# Mutating an antibody Fv against ribosomal protein uL22

Target, bacterial large ribosomal subunit protein uL22: MEAKAIAKGLRLSPIRARLVADMIRGKSVQEALTILNNVNNKSARLTKKVLDSAIANAVNNNGADAATLYVKEARVDAGPVMKRHFFDSRSHIGHRDHRTSHIVIVVATKN

Starting Fv, numbered sequentially along each chain: VH: QVQLVQSGAEVKKPGASVKVSCKAFGYTFTDNDIHWVRQAPGQGLEWVGWIDPEDGETNYAQKFQGRVTMTRDTSISTAYMELSRLRSDDTAVYYCARNDDDRDALDIWGQGTMVTVSS VL: DIQMTQSPSSVSASVGDRVTIACRASESILFVLNWYQQRPGKAPQLLIYAASNLQSGVPSRFSGSGSGTDFTLTINSLQPEDFATYYCQQVLFNAYTFGGGTKLEIK

Computed backbone of the complex, before any changes:
């Protein structure tokens, strides 16, 4: 059985998010949560929220025992670059580009 | 001009608390974590913790857990660090710094706030 | 917590010299290491992120290398403004740990 969660349009760099995804792929959900709690950056915090959602989907919707779950898929897709304008009271319009990412987590029971 | 401006120097007695402010200019305050780093006289840098100004989530170094509280006021783009039950070895310059979320690096630093703890 | 050991603790050098500063982590931090410069009486400034990438505005005479546990900062052709203290910082694991610093002094 599998359960999935996706977060779209997150304001973070795909490169950093993929590093975090690589660390948890293939791990049990317990090991993955331990890793994510020990990695101290925004990508890990957002990835943990997605993993928590995937676990909850497996438990609540499919009746899975969380102790039997592992991270089958952890993937980060690039989202659109968000162009952002802000105004300074003393200057012209400033331009800031923000990278976005989609985080996809699939948890499954082992064979 | 992107900058962080900190409150002025403080002199405190042991057992007191201190609250240092850090006001952000020139960028969207809620876009980046704010870190606090201290430096005792003649010593190296020591990480204290961070706050995510968007939702107020914090993470503290274990050494400071239970004595430090980090907060923010998004309406005035200001982060705060409060350290309680001060002791003489808390004497240090306290810096706030912005984390560049793309690079995971402290790219903008405040000028520092000297906190002196003496009898 | 990850221990970050810098060596040497101080170094004396002349303008024009090549200087190498080492930073060692107690366990692998992949490439997730930053370097900062702190001039006397000033706040630190970011030099290098992710082991080898120069921050915008940093002169090309600075370079970083390494991965895993062993990292180096190199300054080619030392300039008068480079006399400062340099800190490494790991930013992969909890308790973003700084090295003890390396003071670079004019000979």
């Amino acid at each position: 059985m599998e359960a999935k969660a996706i977060a779209k349009g997150l304001r973070l760099s795909p490169i950093r998010a993929r590093l975090v995804a690589d660390m948890i792929r293939g791990k049990s959900v317990q090991e993955a949560l331990t890793i994510l709690n020990n990695v101290n950056n925004k990508s890990a915090r957002l990835t943990k929220k997605v993993l928590d959602s995937a676990i909850a989907n497996a438990v609540n919707n499919n009746g899975a025992d969380a102790a039997t779950l592992y991270v089958k898929e952890a993937r980060v897709d690039a989202g659109p670059v968000m162009k952002r304008h802000f105004f300074d009271s003393r200057s012209h319009i400033g331009h800031r580009d923000h990278r976005t990412s989609h985080i996809v987590i699939v948890v499954a029971t082992k064979n | 001009q992107v900058q962080l401006v900190q409150s002025g120097a403080e002199v405190k007695k042991p057992g007191a608390s201190v609250k240092v402010s850090c006001k952000a200019f020139g960028y969207t305050f809620t876009d980046n974590d704010i870190h606090w780093v201290r430096q005792a006289p003649g010593q190296g840098l020591e990480w204290v913790g961070w706050i995510d100004p968007e939702d107020g989530e914090t993470n503290y170094a274990q050494k400071f857990q239970g004595r430090v509280t980090m907060t923010r006021d998004t309406s005035i783009s200001t982060a705060y660090m409060e350290l309680s039950r001060l002791r003489s070895d808390d004497t240090a310059v306290y810096y706030c710094a912005r984390n560049d979320d793309d690079r995971d690096a402290l790219d903008i630093w405040g000028q520092g706030t000297m906190v002196t703890v003496s009898s | 917590d990850i221990q970050m050991t810098q060596s040497p603790s101080s170094v004396s050098a002349s303008v024009g010299d090549r200087v190498t500063i080492a930073c060692r982590a107690s366990e692998s931090i992949l490439f997730v290491l930053n370097w900062y410069q702190q001039r006397p009486g000033k706040a630190p400034q970011l030099l290098i992120y992710a082991a080898s990438n120069l921050q915008s505005g940093v002169p090309s005479r600075f370079s970083g290398s390494g991965s895993g546990t062993d990292f180096t900062l190199t300054i080619n052709s030392l300039q008068p403004e480079d006399f400062a203290t340099y800190y490494c910082q790991q930013v992969l694991f909890n308790a973003y740990t700084f090295g003890g610093g390396t003071k670079l002094e004019i000979k």

All structures here, and every gain, loss or tie in binding, are computed rather than measured.

## Mutant 1

Weaker or stronger: the binder with heavy Asp31→Tyr?

Result: Neither, by prediction, so the starting Fv remains the parent sequence. The CDR-H1 tyrosine rests against target Arg11 and His98, but the parent has no reliably modelled binding position for comparison.

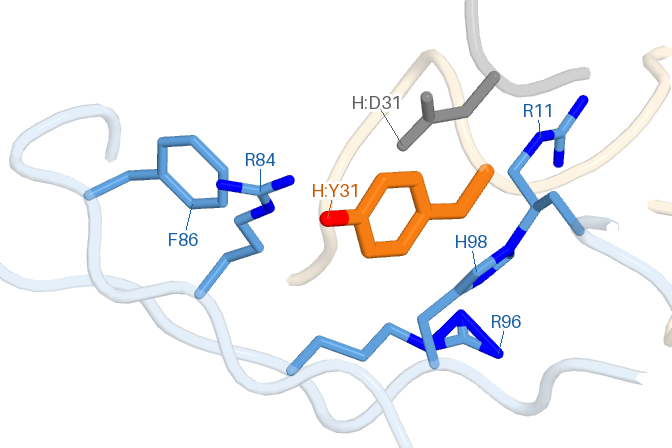
Heavy Asp31→Tyr (old side chain gray, new orange) with target Arg11, Arg84, Phe86, Arg96 and His98 (blue). The close-ups each come from a single predicted structure, whose polar contacts are dashed; a bond that most other predictions lack is treated as absent in the text.

## Mutant 2

Do heavy Trp50→Gln and Asp55→Met compromise binding relative to the parent sequence?

Result: No, predicted binding matches it, and neither CDR-H2 mutation is kept. Gln50 hydrogen-bonds to target Asn40, while Met55 only grazes target Leu46 and Lys49.

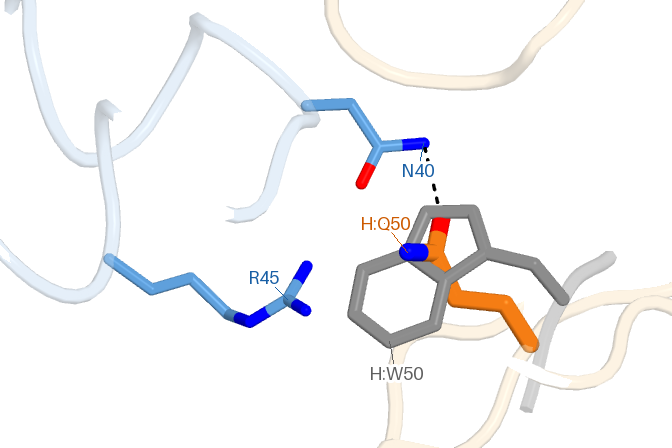
Heavy Trp50→Gln with target Asn40 and Arg45.

## Mutant 3

Suppose light Leu92→Ile is introduced. What happens to binding?

Result: Predicted binding decreases, so leucine stays in CDR-L3. Neither version docks convincingly, so contacts cannot explain the loss.

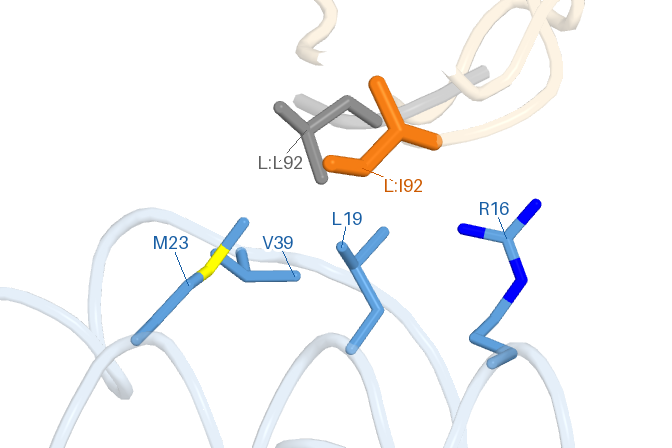
Light Leu92→Ile with target Arg16, Leu19, Met23 and Val39.

## Mutant 4

Would heavy Asp104→Leu tighten or loosen the grip on the target?

Result: Loosen it, the prediction says, and aspartate stays. Neither complex is placed with confidence, though removing a CDR-H3 negative charge plausibly hurts against such a basic target.

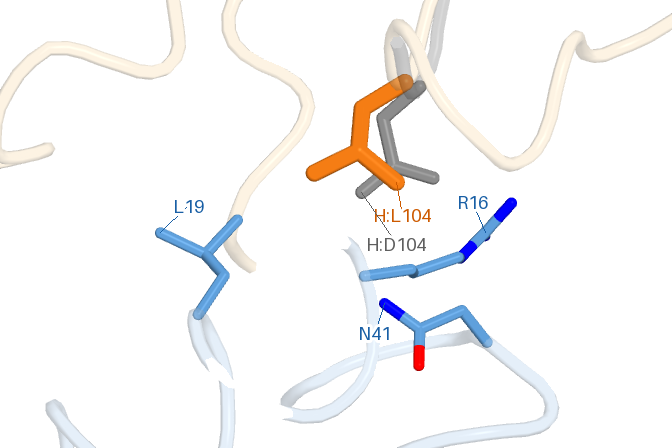
Heavy Asp104→Leu, with the old binder superimposed on the new pose, beside target Arg16, Leu19 and Asn41.

## Mutant 5

Up, down, or flat: binding after heavy Arg103→Tyr?

Result: Up, by a large predicted margin, and this mutant becomes the parent sequence. The previously uncertain complex now has a defined arrangement, with the CDR-H3 tyrosine against target Ile15. The gain may owe less to the ring than to removing a positive charge near target Arg16.

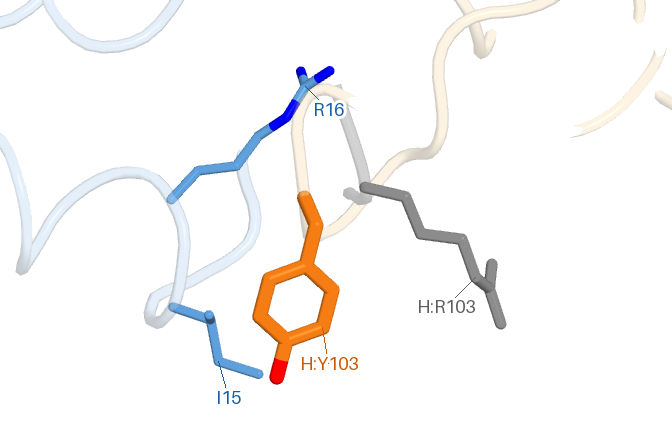
Heavy Arg103→Tyr with target Ile15 and Arg16.

## Mutant 6

Is the heavy Asp104→Leu mutant of this new parent a stronger binder?

Result: No, it is predicted to be far weaker and is discarded. Asp104 forms a salt bridge with target Arg16 and a hydrogen bond to target Asn41. Leucine can make neither, and the Fv no longer docks reliably, suggesting that this aspartate is an anchor.

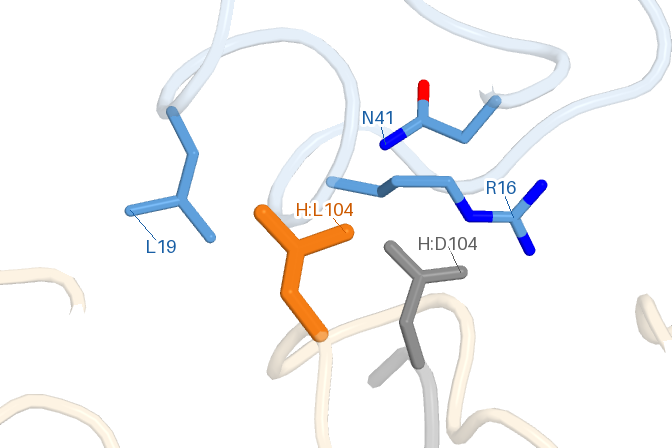
Heavy Asp104→Leu with target Arg16, Leu19 and Asn41.

## Mutant 7

Weaker or stronger: the binder with light Tyr96→Trp?

Result: Stronger, as computed, and the mutation is carried forward. Both CDR-L3 residues hydrogen-bond to the backbone of target Asn40, and only tyrosine also packs against that residue. The contacts leave the gain unexplained.

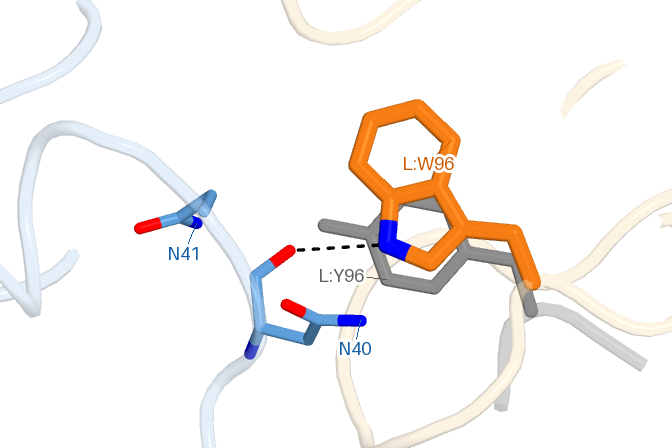
Light Tyr96→Trp with target Asn40 and Asn41.

## Mutant 8

Does heavy Asp33→Asn compromise binding relative to the parent sequence?

Result: No, it is predicted to match the parent, which stands. The CDR-H1 salt bridge to target Arg45 dwindles to a glancing contact, so that charge pair appears dispensable.

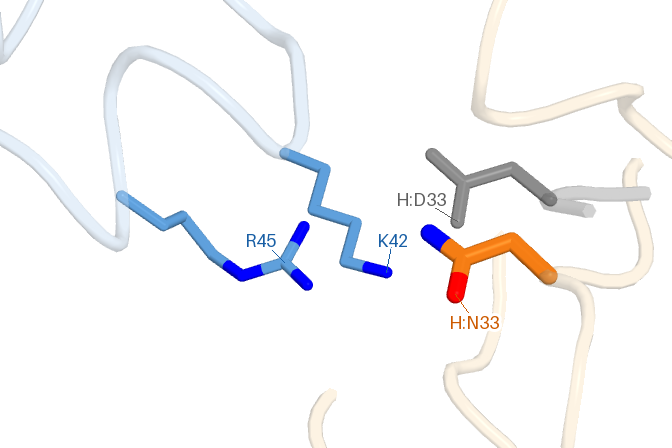
Heavy Asp33→Asn with target Lys42 and Arg45.

## Mutant 9

Suppose heavy Asp102→Arg and light Trp96→Arg are introduced together. What happens to binding?

Result: Predicted binding decreases sharply, and both are dropped. Heavy position 102 trades a hydrogen bond to target Ser13 for faint contact with Ser13 and Arg16. Light Arg96 keeps the bond to target Asn40's backbone and adds packing there.

Elsewhere, heavy Asp104 loses target Arg16 and Asn41, and light Phe93 leaves target Met23. New contacts, from heavy Asp55 and Asp101 and light Asn94 to target Lys49, Lys42 and Asn38 respectively, do not compensate. Repulsion from the basic target is a likely cause, but neither mutation can be blamed alone.

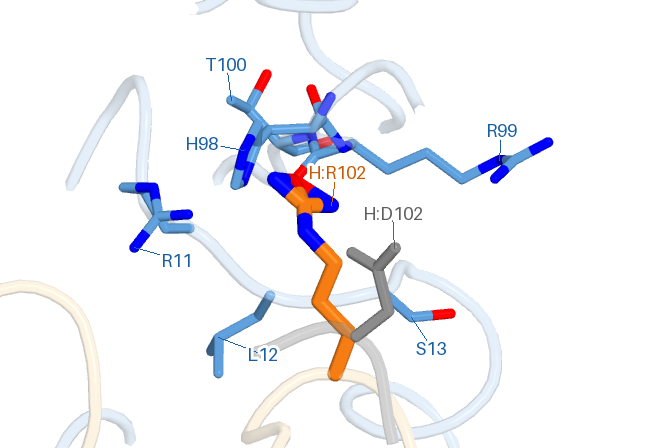
Heavy Asp102→Arg, with the old binder superimposed on the new pose, beside target Arg11, Leu12, Ser13 and His98.

## Mutant 10

Would light Phe93→Ile tighten or loosen the grip on the target?

Result: Neither, by prediction, so phenylalanine stays. Its CDR-L3 ring lies against target Met23, Asn38 and Val39, whereas isoleucine retains only Val39. Heavy Arg98 also approaches the like-charged target Arg96, at no evident cost.

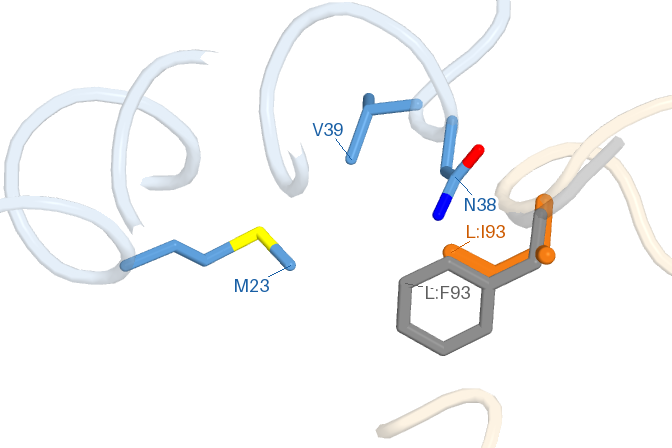
Light Phe93→Ile with target Met23, Asn38 and Val39.

## Mutant 11

Up, down, or flat: binding after heavy Glu57→Trp?

Result: Up, as modelled, and tryptophan joins the parent sequence. This CDR-H2 position exchanges a salt bridge with target Arg45 for packing against it, and a broad ring may suit arginine's flat charged group.

Neighbouring shifts could also contribute. Heavy Asp33 switches its salt bridge from target Arg45 to Arg16, heavy Trp50 moves its packing from target Arg45 to Asn41, and heavy Asp31 gains a salt bridge with target Arg84.

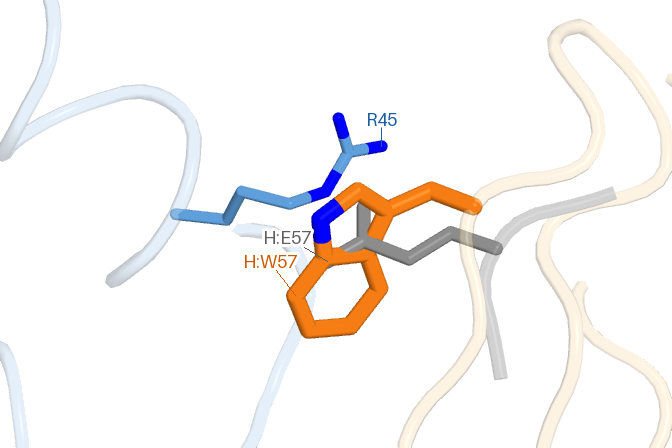
Heavy Glu57→Trp with target Arg45.

## Mutant 12

Is the mutant with heavy Asp33→Glu and Asp101→Phe a stronger binder?

Result: Yes, it is predicted to be stronger, and both mutations are kept. The longer Glu33 preserves the salt bridge to target Arg16 and also reaches Lys42. In CDR-H3, Phe101 gives up a hydrogen bond to target His98 but covers Arg11, Leu12, Ser13, Met82 and His98, while its backbone bonds to Arg16.

Heavy Thr30 gains a hydrogen bond to target Arg11 and heavy Asp52 settles against target Lys42, while heavy Asp102 loses packing with target Ser13. This mutant alone cannot apportion the credit.

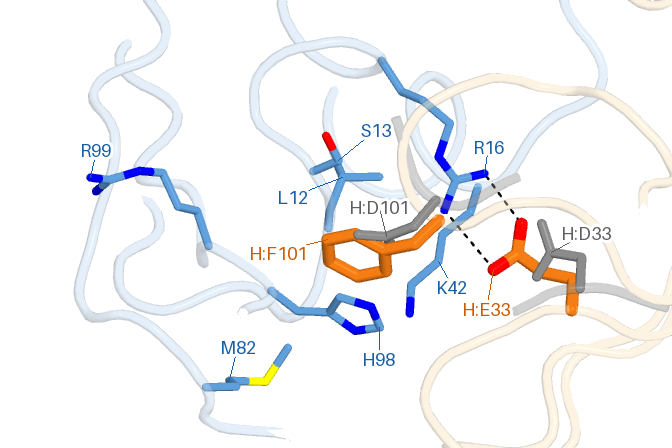
Heavy Asp33→Glu and Asp101→Phe with target Leu12, Ser13, Arg16, Lys42, Met82 and His98.

## Mutant 13

Weaker or stronger: the binder with heavy Asp31→Ala?

Result: Neither, as computed, and the parent stands. Asp31 forms salt bridges with target Arg11 and Arg84 and a hydrogen bond to His98, while alanine merely brushes Arg11 and His98. The contacts do not explain why losing so much is tolerated.

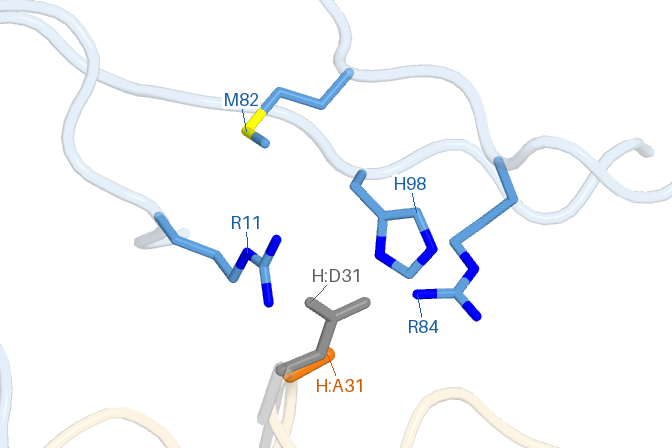
Heavy Asp31→Ala with target Arg11, Met82, Arg84 and His98.

## Mutant 14

Do heavy Asp102→Glu and light Leu92→Ile compromise binding relative to the parent sequence?

Result: No, predicted binding matches it, and neither is adopted. Heavy Glu102 stays against target Ile15, replaces the Ser13 hydrogen bond with packing and gains a salt bridge to Arg96. Heavy Phe101 loses its backbone bond to target Arg16.

Light Ile92 preserves leucine's packing against target Met23 and Val39 and its backbone bond with Asn40. Its earlier penalty is either absent in this background or offset by the accompanying mutation.

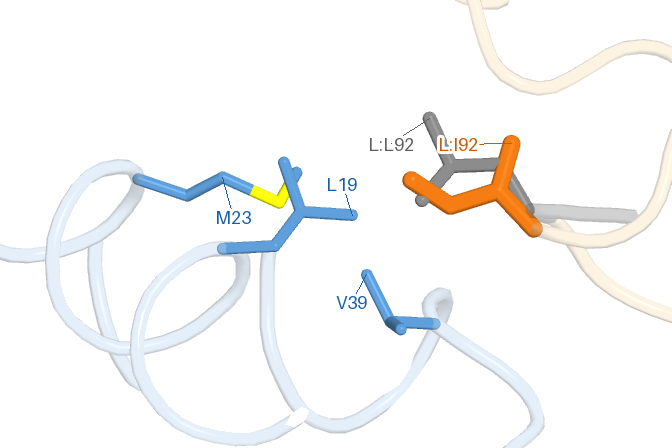
Light Leu92→Ile with target Leu19, Met23 and Val39.

## Mutant 15

Suppose heavy Tyr103→Glu is introduced. What happens to binding?

Result: Predicted binding stays put, and tyrosine remains. Glutamate gives up the packing against target Ile15, only skimming it and Arg16. This supports the idea that the earlier gain here comes mainly from removing arginine.

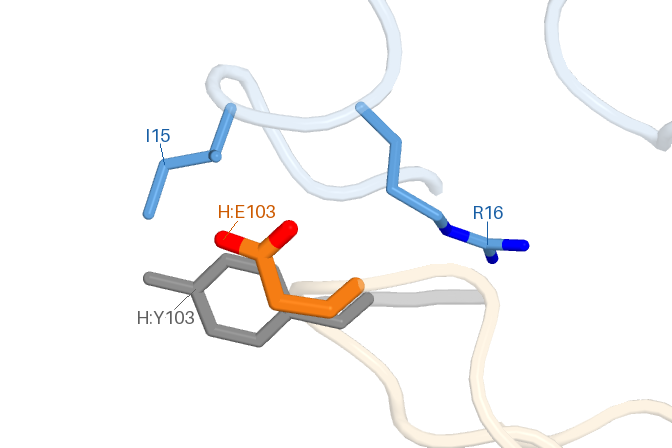
Heavy Tyr103→Glu with target Ile15 and Arg16.

## Mutant 16

Would heavy Tyr27→Trp tighten or loosen the grip on the target?

Result: Neither is expected, so the parent is unchanged. The CDR-H1 tyrosine scarcely reaches target Phe86 and tryptophan makes no consistent contact, suggesting a peripheral position.

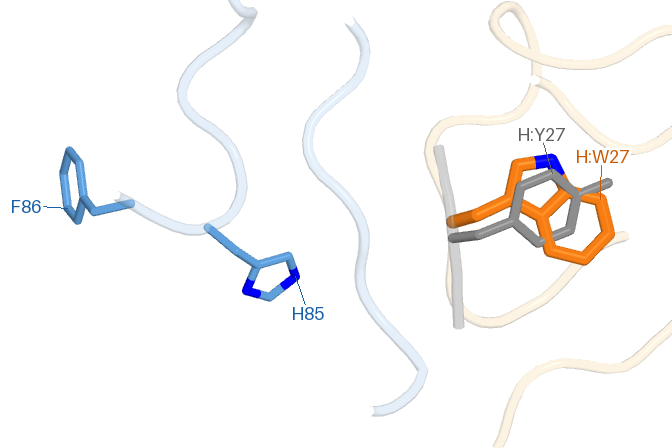
Heavy Tyr27→Trp with target His85 and Phe86.

## Mutant 17

Up, down, or flat: binding after heavy Phe101→Asp?

Result: Flat, by prediction, and phenylalanine stays. Aspartate touches and hydrogen-bonds to target His98 alone, losing the ring's wider packing and the backbone bond to target Arg16. Because this reversion retains heavy Glu33, that residue probably supplies most of the gain in mutant 12.

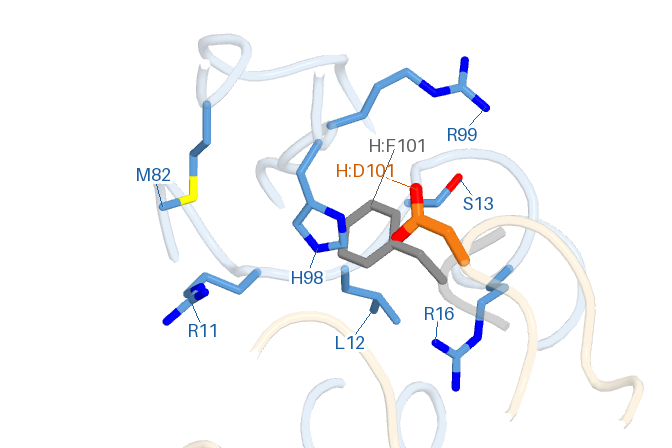
Heavy Phe101→Asp with target Arg11, Leu12, Ser13, Arg16, Met82 and His98.

## Mutant 18

Is the heavy Asp102→Ser mutant a stronger binder?

Result: No, it is predicted to bind about as well and is not kept. The hydrogen bond to target Ser13 and packing against Ile15 fade to slight contacts, and heavy Phe101 loses its backbone bond to target Arg16. None of these appears essential.

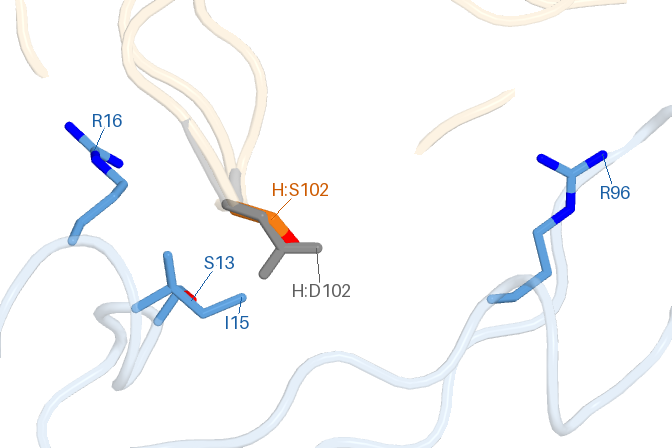
Heavy Asp102→Ser with target Ser13, Ile15, Arg16 and Arg96.

## What the target wants from a binder

The best design carries heavy Asp33→Glu, Glu57→Trp, Asp101→Phe and Arg103→Tyr, plus light Tyr96→Trp. It is predicted to bind far better than the starting Fv, with a confidently modelled interface.

Final sequence: VH: QVQLVQSGAEVKKPGASVKVSCKAFGYTFTDNEIHWVRQAPGQGLEWVGWIDPEDGWTNYAQKFQGRVTMTRDTSISTAYMELSRLRSDDTAVYYCARNDFDYDALDIWGQGTMVTVSS VL: DIQMTQSPSSVSASVGDRVTIACRASESILFVLNWYQQRPGKAPQLLIYAASNLQSGVPSRFSGSGSGTDFTLTINSLQPEDFATYYCQQVLFNAWTFGGGTKLEIK

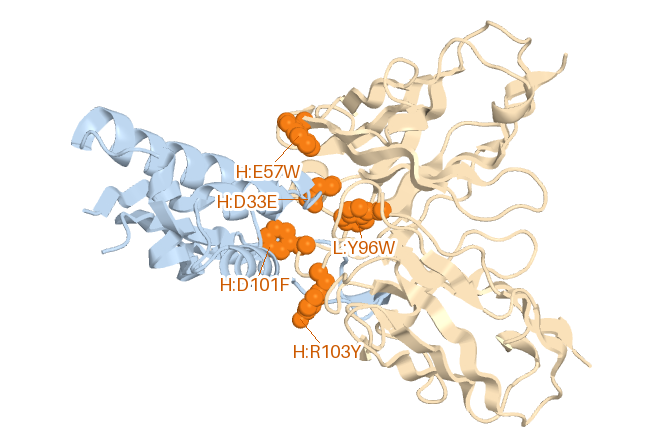
The final complex, with the target pale blue, the binder pale orange and side chains that differ from the start as orange spheres.

The predictions favor an acidic heavy chain facing the target's basic residues. The clearest anchor is heavy Asp104, paired with target Arg16 and Asn41, while glutamate at heavy 33 spans target Arg16 and Lys42. Tryptophan is favored at heavy 57, against target Arg45, and at light 96, beside target Asn40. Light 92 and 93 offer nonpolar side chains to the patch around target Met23 and Val39, with leucine the safer choice at 92.

Heavy 31, 101 and 102 tolerate losing contacts, and heavy 103 accepts tyrosine or glutamate. The predictions argue against leucine at heavy 104, arginine at heavy 103, and arginines introduced together at heavy 102 and light 96.